# Fitting an antibody Fv to the GAR domain of GAS2-like protein 1

The site on the GAR domain of human GAS2-like protein 1 posed a mixed chemical problem. Charged side chains lay beside hydrophobic ones and a run of glycines, and any polar group buried by a binder would need a partner to replace water.

Target sequence: SDLRNLDELVREILGRCTCPDQFPMIKVSEGKYRVGDSSLLIFVRVLRSHVMVRVGGGWDTLEHYLDKHDPCR

Starting antibody Fv: VH: EVQLVESGGGLVKPGGSLRLSCAASGFTFSSLAMHWVRQTPEKRLEWVATINYDGENKYFPDSVKGRFTISRDNAKNSLYLQMNSLRAEDTAVYYCARSDYDYDRGLLISMGVWGQGTTVTVSS VL: DIVMTQTPLSLSVTPGQPASISCKSSQRLSDSDENIDLNWYLQKPGQSPQLLIYYASNRASGVPDRFSGSGSGTDFTLKISRVEAEDVGVYYCMQDYDVLYTFGGGTKVEIK

Predicted structure:
Amino acid sequence: SDLRNLDELVREILGRCTCPDQFPMIKVSEGKYRVGDSSLLIFVRVLRSHVMVRVGGGWDTLEHYLDKHDPCR
Amino acid sequence: EVQLVESGGGLVKPGGSLRLSCAASGFTFSSLAMHWVRQTPEKRLEWVATINYDGENKYFPDSVKGRFTISRDNAKNSLYLQMNSLRAEDTAVYYCARSDYDYDRGLLISMGVWGQGTTVTVSS
Amino acid sequence: DIVMTQTPLSLSVTPGQPASISCKSSQRLSDSDENIDLNWYLQKPGQSPQLLIYYASNRASGVPDRFSGSGSGTDFTLKISRVEAEDVGVYYCMQDYDVLYTFGGGTKVEIK
Repeated sequence: SDLRNLDELVREILGRCTCPDQFPMIKVSEGKYRVGDSSLLIFVRVLRSHVMVRVGGGWDTLEHYLDKHDPCR
Repeated sequence: EVQLVESGGGLVKPGGSLRLSCAASGFTFSSLAMHWVRQTPEKRLEWVATINYDGENKYFPDSVKGRFTISRDNAKNSLYLQMNSLRAEDTAVYYCARSDYDYDRGLLISMGVWGQGTTVTVSS
Repeated sequence: DIVMTQTPLSLSVTPGQPASISCKSSQRLSDSDENIDLNWYLQKPGQSPQLLIYYASNRASGVPDRFSGSGSGTDFTLKISRVEAEDVGVYYCMQDYDVLYTFGGGTKVEIK
């Protein structure tokens, strides 16, 4: 529905991987995730019909980000 | 002690090219996105380019897309703006800017730290 | 592109008096009510812009508490509770919401 929230979209994209270990995105607050045990925060938002991630003030699609940083992919 | 020092500005004729550099120090350059922002003679601020921390994602407004390119050399702590097919309206002071991070609040800030600027004049 | 509209264009203030600057965006700058992606910058004469306020209401390091930011939706305000001589310059808002960043047109603040 039009009311799907960002968490559902993120989980859907993360769940496309069939590996036993999912990429460790841990929700800190709405639109804000921590990667594993690091202090790195990534910001997630729907922009231009894509789930986008922002790391260090720059944007990428979540799928492309996972292709680069998730060793399963 | 964060420093951003721009260089490479000058006078250039329309249709010409110019390459700007920004030397960064006092922080881990490879962890943050970098930006170029220009200030026109009318004192308007216009964002002109962004590059992600790893150099792979680059973004531009339509006004400069196809004419400007942005790059970084993380080993040299350097950011570059290649400007081609310059027009009179590209005349501006060009600033290098860094994203910033509020660790205590977990907040990312675009253009949190700015350099001193380098002047580009495009004139016949 | 998100259009940012600042008013007034300029403002002349007696020292010690309050000042208020408006910034309006052509769309909301948040996905929820928590984080409003609106920054304010001050460019003092002869200097580069410097960050004053981020996320609509957080003061940057070293910024005096006479500066405050507020707003919601598409309407944002920067207030200076008591203007001082060092506050002269041009104030800009910027939306930090979209991949295509845009600035307001600026508000020049002068002292009488």

All structures and effects on binding described here were computed by a predictive model, and none was measured in a laboratory. Residues are numbered sequentially along each chain, not by an antibody convention. Each variant was compared with the reference, the best design up to that point.

## The heavy-chain loops and neighboring light-chain positions

The first variant combined heavy-chain A33H and N57G and was predicted to bind more weakly. Heavy-chain A33 had made a backbone-to-backbone hydrogen bond with target G56 and rested against target G57, while heavy-chain N57 lay against target D60. The variant could not be placed reliably, so neither swap could be singled out.

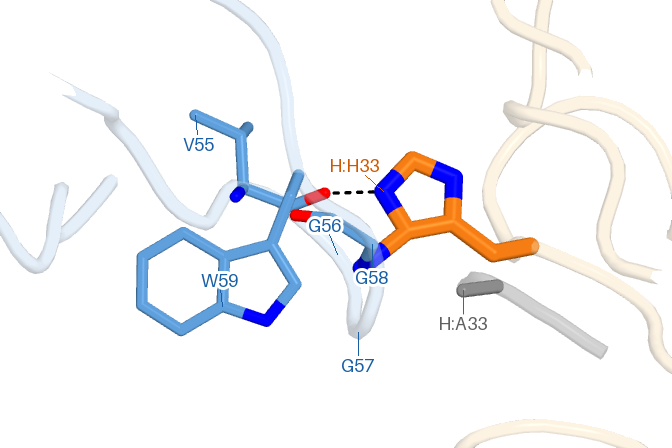
Heavy-chain A33H beside target V55 to W59, with the old side chain gray, the new one orange and target residues blue. Dashes in these pictures mark polar contacts in a single prediction; only those that persist from model to model count as bonds in the text.

Heavy-chain S31Q with light-chain S32Y was predicted to be tolerated. Heavy-chain position 31 only grazed target G56 with either side chain. The tyrosine reached target S1 and L3, where serine had no steady partner, but light-chain packing against target R45 and L47 was reduced. Gains and losses may have cancelled, and the reference was unchanged.

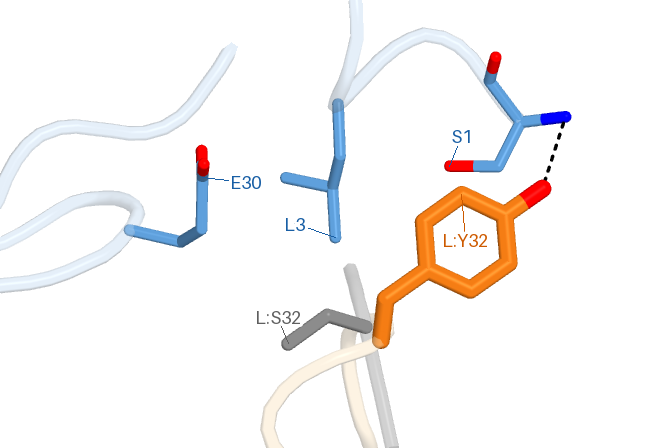
Light-chain S32Y with target S1, L3 and E30.

On its own, heavy-chain A33F was predicted to be damaging and was dropped. No dependable pose emerged to show what replaced the contacts of alanine. A large ring may have been hard to accommodate beside the target glycines in this background.

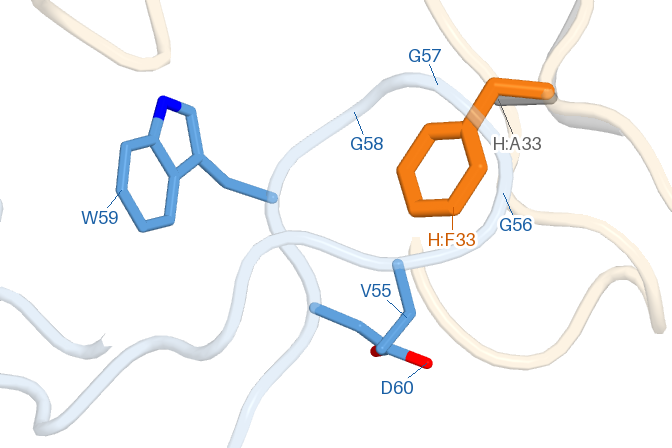
Heavy-chain A33F near target V55 to D60, with the old binder laid onto the new pose.

Heavy-chain N57D left predicted binding about the same and was not kept. The aspartate gained a hydrogen bond to target H64 and a salt bridge to target K68. Like the asparagine, however, it lay against target D60, where repulsion between like charges plausibly offset those gains.

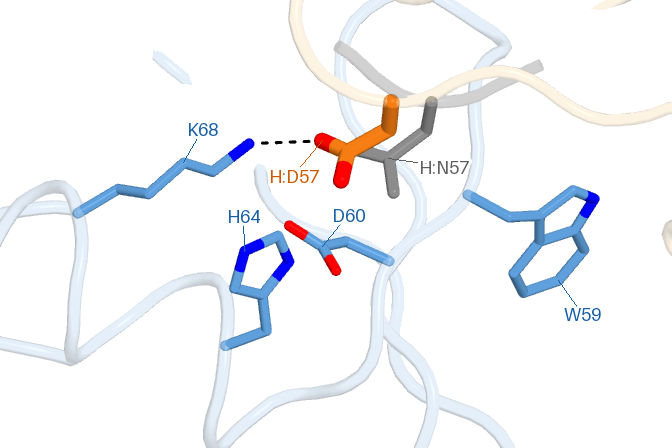
Heavy-chain N57D with target W59, D60, H64 and K68.

The variant carrying heavy-chain S99D and Y101M, both in CDR-H3, was predicted to bind more weakly and was discarded. The serine had only brushed target G56 and G57, and the tyrosine target L41. With no trustworthy pose for the variant, these faint contacts did not explain the loss.

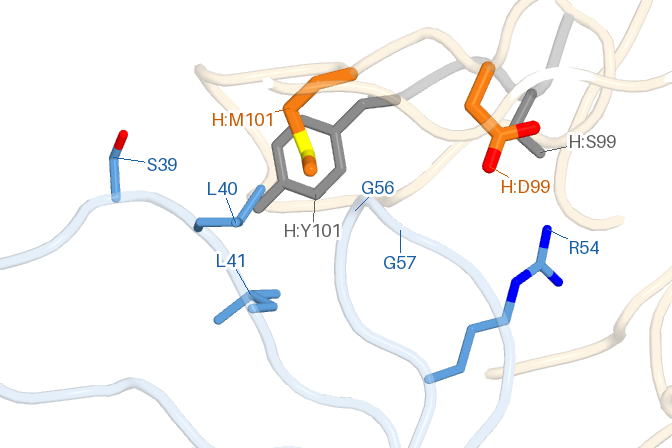
Heavy-chain S99D and Y101M near target L41, R54, G56 and G57.

Pairing heavy-chain N57Y with light-chain V99W was predicted to be neutral. Valine had touched target W59, whereas tryptophan also covered target L47, R48 and M52, and the tyrosine lay against target W59 and D60. Meanwhile heavy-chain N52 lost its hydrogen bond to the target W59 backbone. The broader packing brought no net benefit, and the starting design remained the reference.

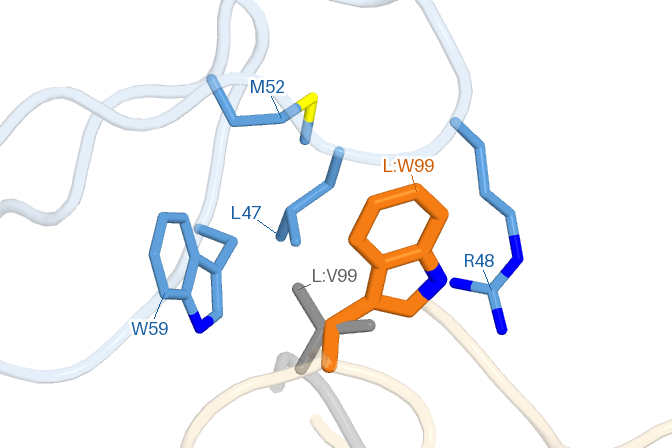
Light-chain V99W with target L47, R48, M52 and W59.

## Around target L41, F43 and R45

Heavy-chain L107N with light-chain D31H was predicted to be advantageous and became the reference. The leucine, in CDR-H3, had scarcely reached target F43, and the asparagine had no steady target contact. The histidine, in CDR-L1, stayed against target R45 but lacked the aspartate's salt bridge. Heavy-chain Y101 gained a hydrogen bond to the target L41 backbone, suggesting an indirect benefit through loop conformation.

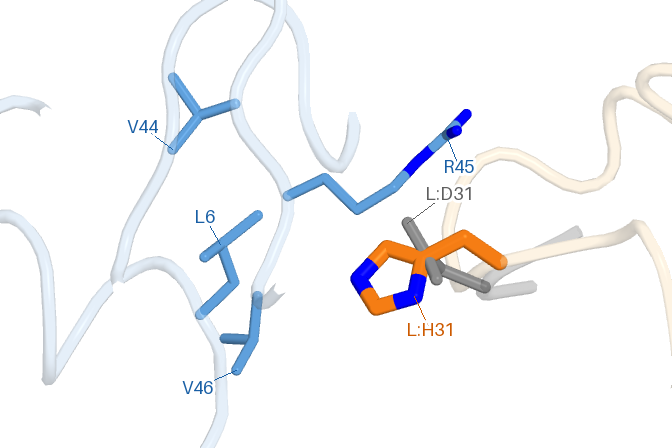
Light-chain D31H with target L6, V44, R45 and V46.

Together, heavy-chain N52S and Y101L were predicted to be severely damaging and were rejected. The asparagine had hydrogen-bonded to the backbone of target W59, and the tyrosine to that of target L41. Serine is shorter and leucine has no hydroxyl, so both bonds may have failed, although the pose was too uncertain to tell.

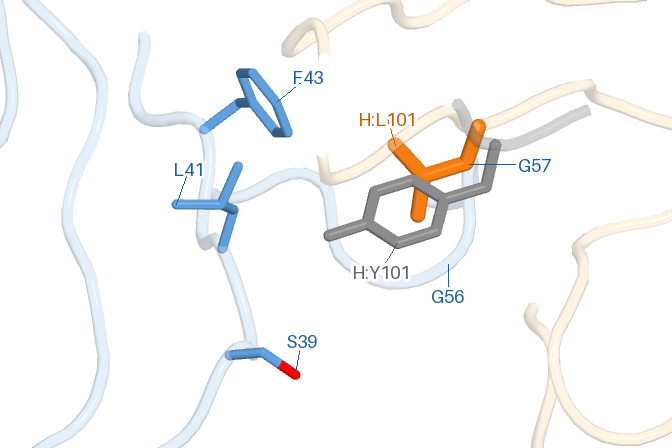
Heavy-chain Y101L with target S39, L41, F43, G56 and G57.

With light-chain H31D, the Fv was predicted to bind more tightly, giving a new reference. Where histidine had merely leaned on target R45, aspartate restored the salt bridge and also touched target L3. This design differed from the start only by heavy-chain L107N, so the earlier gain apparently came from that swap, despite the histidine.

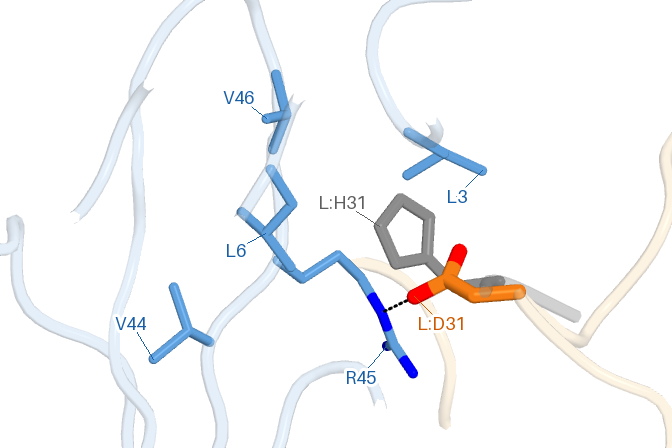
Light-chain H31D with target L3, L6 and V44 to V46.

## The glycine turn and target R54

Heavy-chain A33F combined with heavy-chain L108D was predicted to be slightly advantageous, and both swaps were carried forward. Phenylalanine kept the backbone hydrogen bond to target G56 and spread across target G56 to D60. Heavy-chain position 108 traded packing against target F43 and R54 for hydrogen bonds to the backbone of target G56 and G57. Heavy-chain N52 and Y53 also gained hydrogen bonds to target D60.

A33F alone had been predicted to be damaging, so the fit of the ring probably depended on its surroundings, which now included heavy-chain N107 and D108. The small gain could not be assigned to either swap.

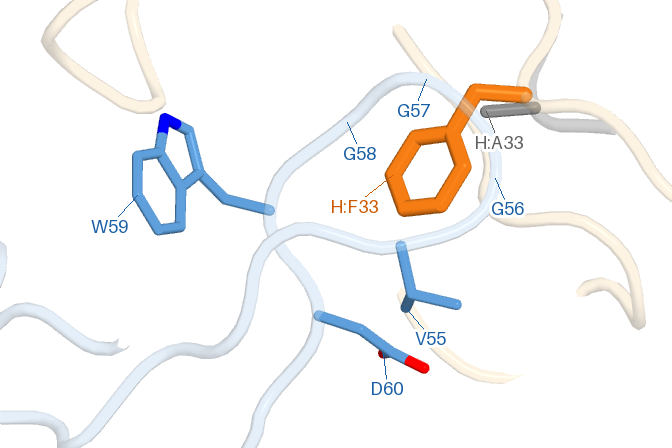
Heavy-chain A33F against target V55 to D60, with the old binder superimposed on the new pose.

No appreciable change was predicted for heavy-chain S31D with N107K, and the reference stood. Heavy-chain D108 gained a salt bridge to target R54, but the first swapped position still only skimmed target G56 and the second had no lasting contact. Both new charges probably lay too far from the target to matter.

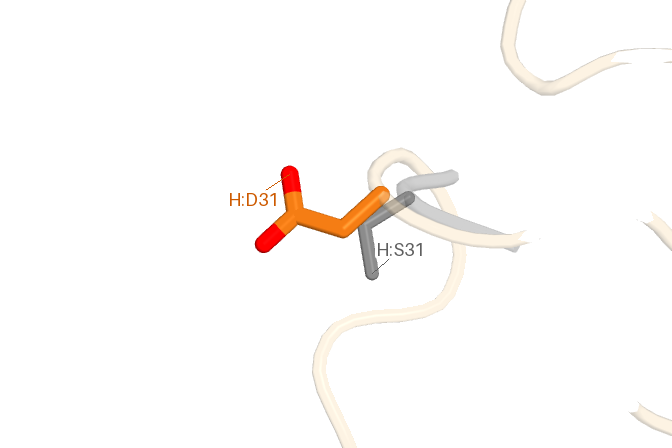
Heavy-chain S31D, with no target residue close enough to be drawn.

## CDR-L3 and the basic residues across the site

Light-chain Y97E was predicted to be tolerated but was not adopted. The residue's backbone hydrogen bonds to target R45 and W59 survived, and a salt bridge to R45 replaced the tyrosine's packing. Light-chain D31 lost its own bridge to that arginine, so one acid seemed simply to displace another.

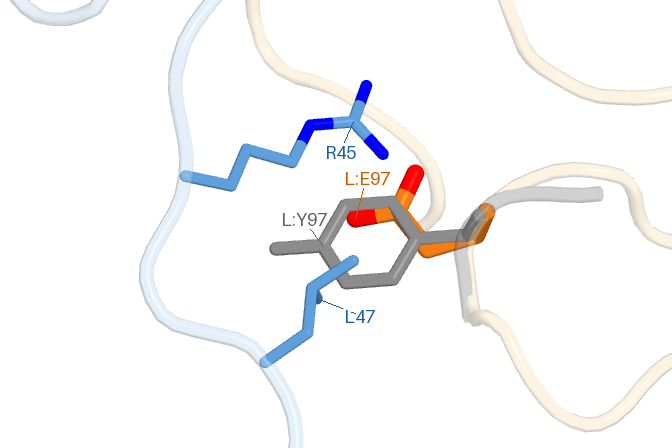
Light-chain Y97E with target R45 and L47.

The light-chain V99T variant was predicted to bind more tightly and became the reference. Threonine kept the valine's contact with target W59 and added target L47, while CDR-H3 gained packing against target L40, R54 and G56. A side chain of similar size but greater polarity may have let the loops settle better, although no hydrogen bond from its hydroxyl to the target was evident.

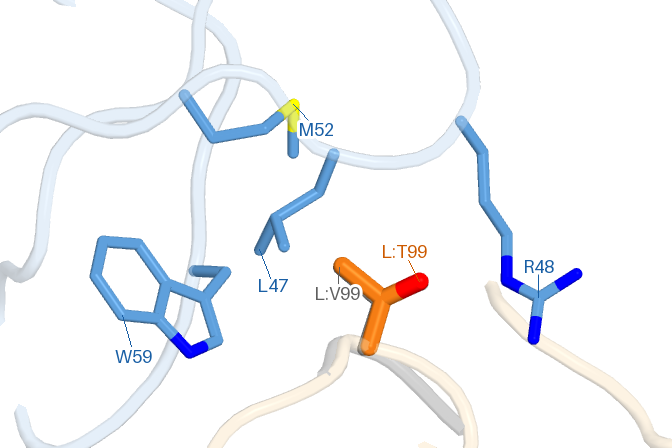
Light-chain V99T with target L47, R48, M52 and W59.

Heavy-chain E56S with light-chain D98I gave a variant predicted to bind far more weakly, which was set aside. The glutamate had rested against target H64, and the aspartate had formed a salt bridge with target R48. No reliable pose was obtained, but isoleucine cannot supply that charge pairing.

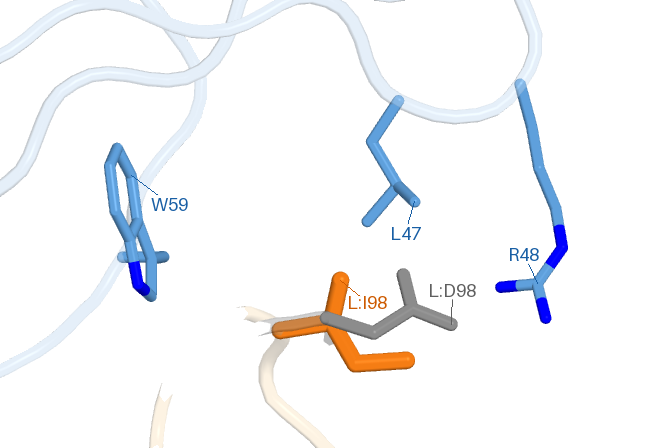
Light-chain D98I with target L47, R48 and W59.

The single swap heavy-chain D108P was predicted to be strongly damaging and was not retained. In the reference, the aspartate formed a salt bridge with target R54. Proline touched target R54 and G57 but carried no charge, and heavy-chain F33 and Y53 shifted their contacts. Both the lost bridge and proline's constraint on the backbone may have contributed.

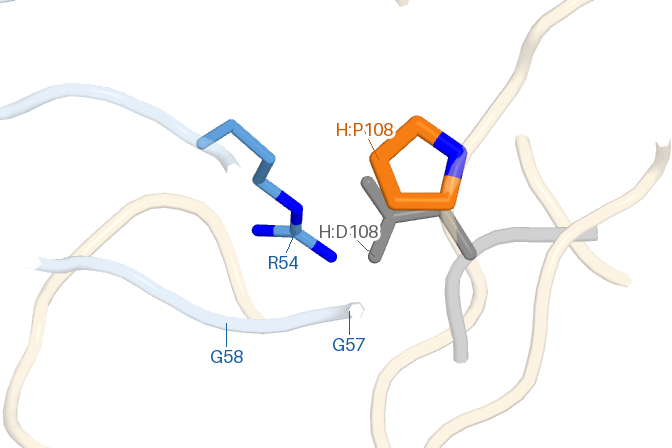
Heavy-chain D108P with target R54, G57 and G58.

Tried alone, heavy-chain E56S was predicted to be tolerated, leaving the reference in place. Serine kept the contact with target H64 and added a hydrogen bond to it. By inference, the large loss in the earlier pair came from light-chain D98I, alone or in combination.

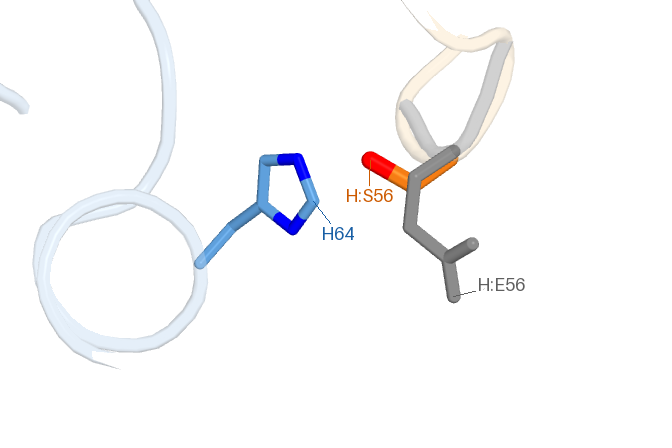
Heavy-chain E56S with target H64.

## The whole interface

The best design carried heavy-chain A33F, L107N and L108D with light-chain V99T. It was predicted to bind far more tightly than the start, with moderate confidence in the modelled interface.

Final sequence: VH: EVQLVESGGGLVKPGGSLRLSCAASGFTFSSLFMHWVRQTPEKRLEWVATINYDGENKYFPDSVKGRFTISRDNAKNSLYLQMNSLRAEDTAVYYCARSDYDYDRGNDISMGVWGQGTTVTVSS VL: DIVMTQTPLSLSVTPGQPASISCKSSQRLSDSDENIDLNWYLQKPGQSPQLLIYYASNRASGVPDRFSGSGSGTDFTLKISRVEAEDVGVYYCMQDYDTLYTFGGGTKVEIK

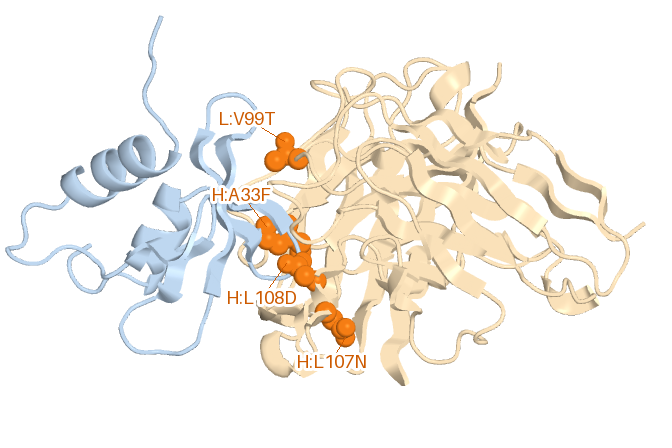
The final complex, with the target pale blue, the binder pale orange and side chains that differ from the start as orange spheres.

The predictions favored acidic side chains facing the target's arginines: light-chain D31 and D37 at R45, light-chain D98 at R48, and light-chain D96 and heavy-chain D108 at R54. Single swaps supported this most directly for light-chain D31 and heavy-chain D108.

Around the target glycines, the favored design used backbone hydrogen bonds and the rings of heavy-chain Y101 and F33, the latter accepted only alongside changes in CDR-H3. Polar CDR-H2 residues met target D60, H64 and K68. The predictions also preferred a polar residue to leucine at heavy-chain position 107, and a compact threonine at light-chain position 99 beside target L47 and W59.

Extra bulk or charge brought no predicted benefit when it displaced existing contacts, approached a like charge or missed the target. The changes to avoid, on these predictions, were removing an acid paired with an arginine, placing proline at heavy-chain position 108, enlarging heavy-chain position 33 in isolation and, less certainly, replacing heavy-chain Y101, which was only ever swapped as part of a pair.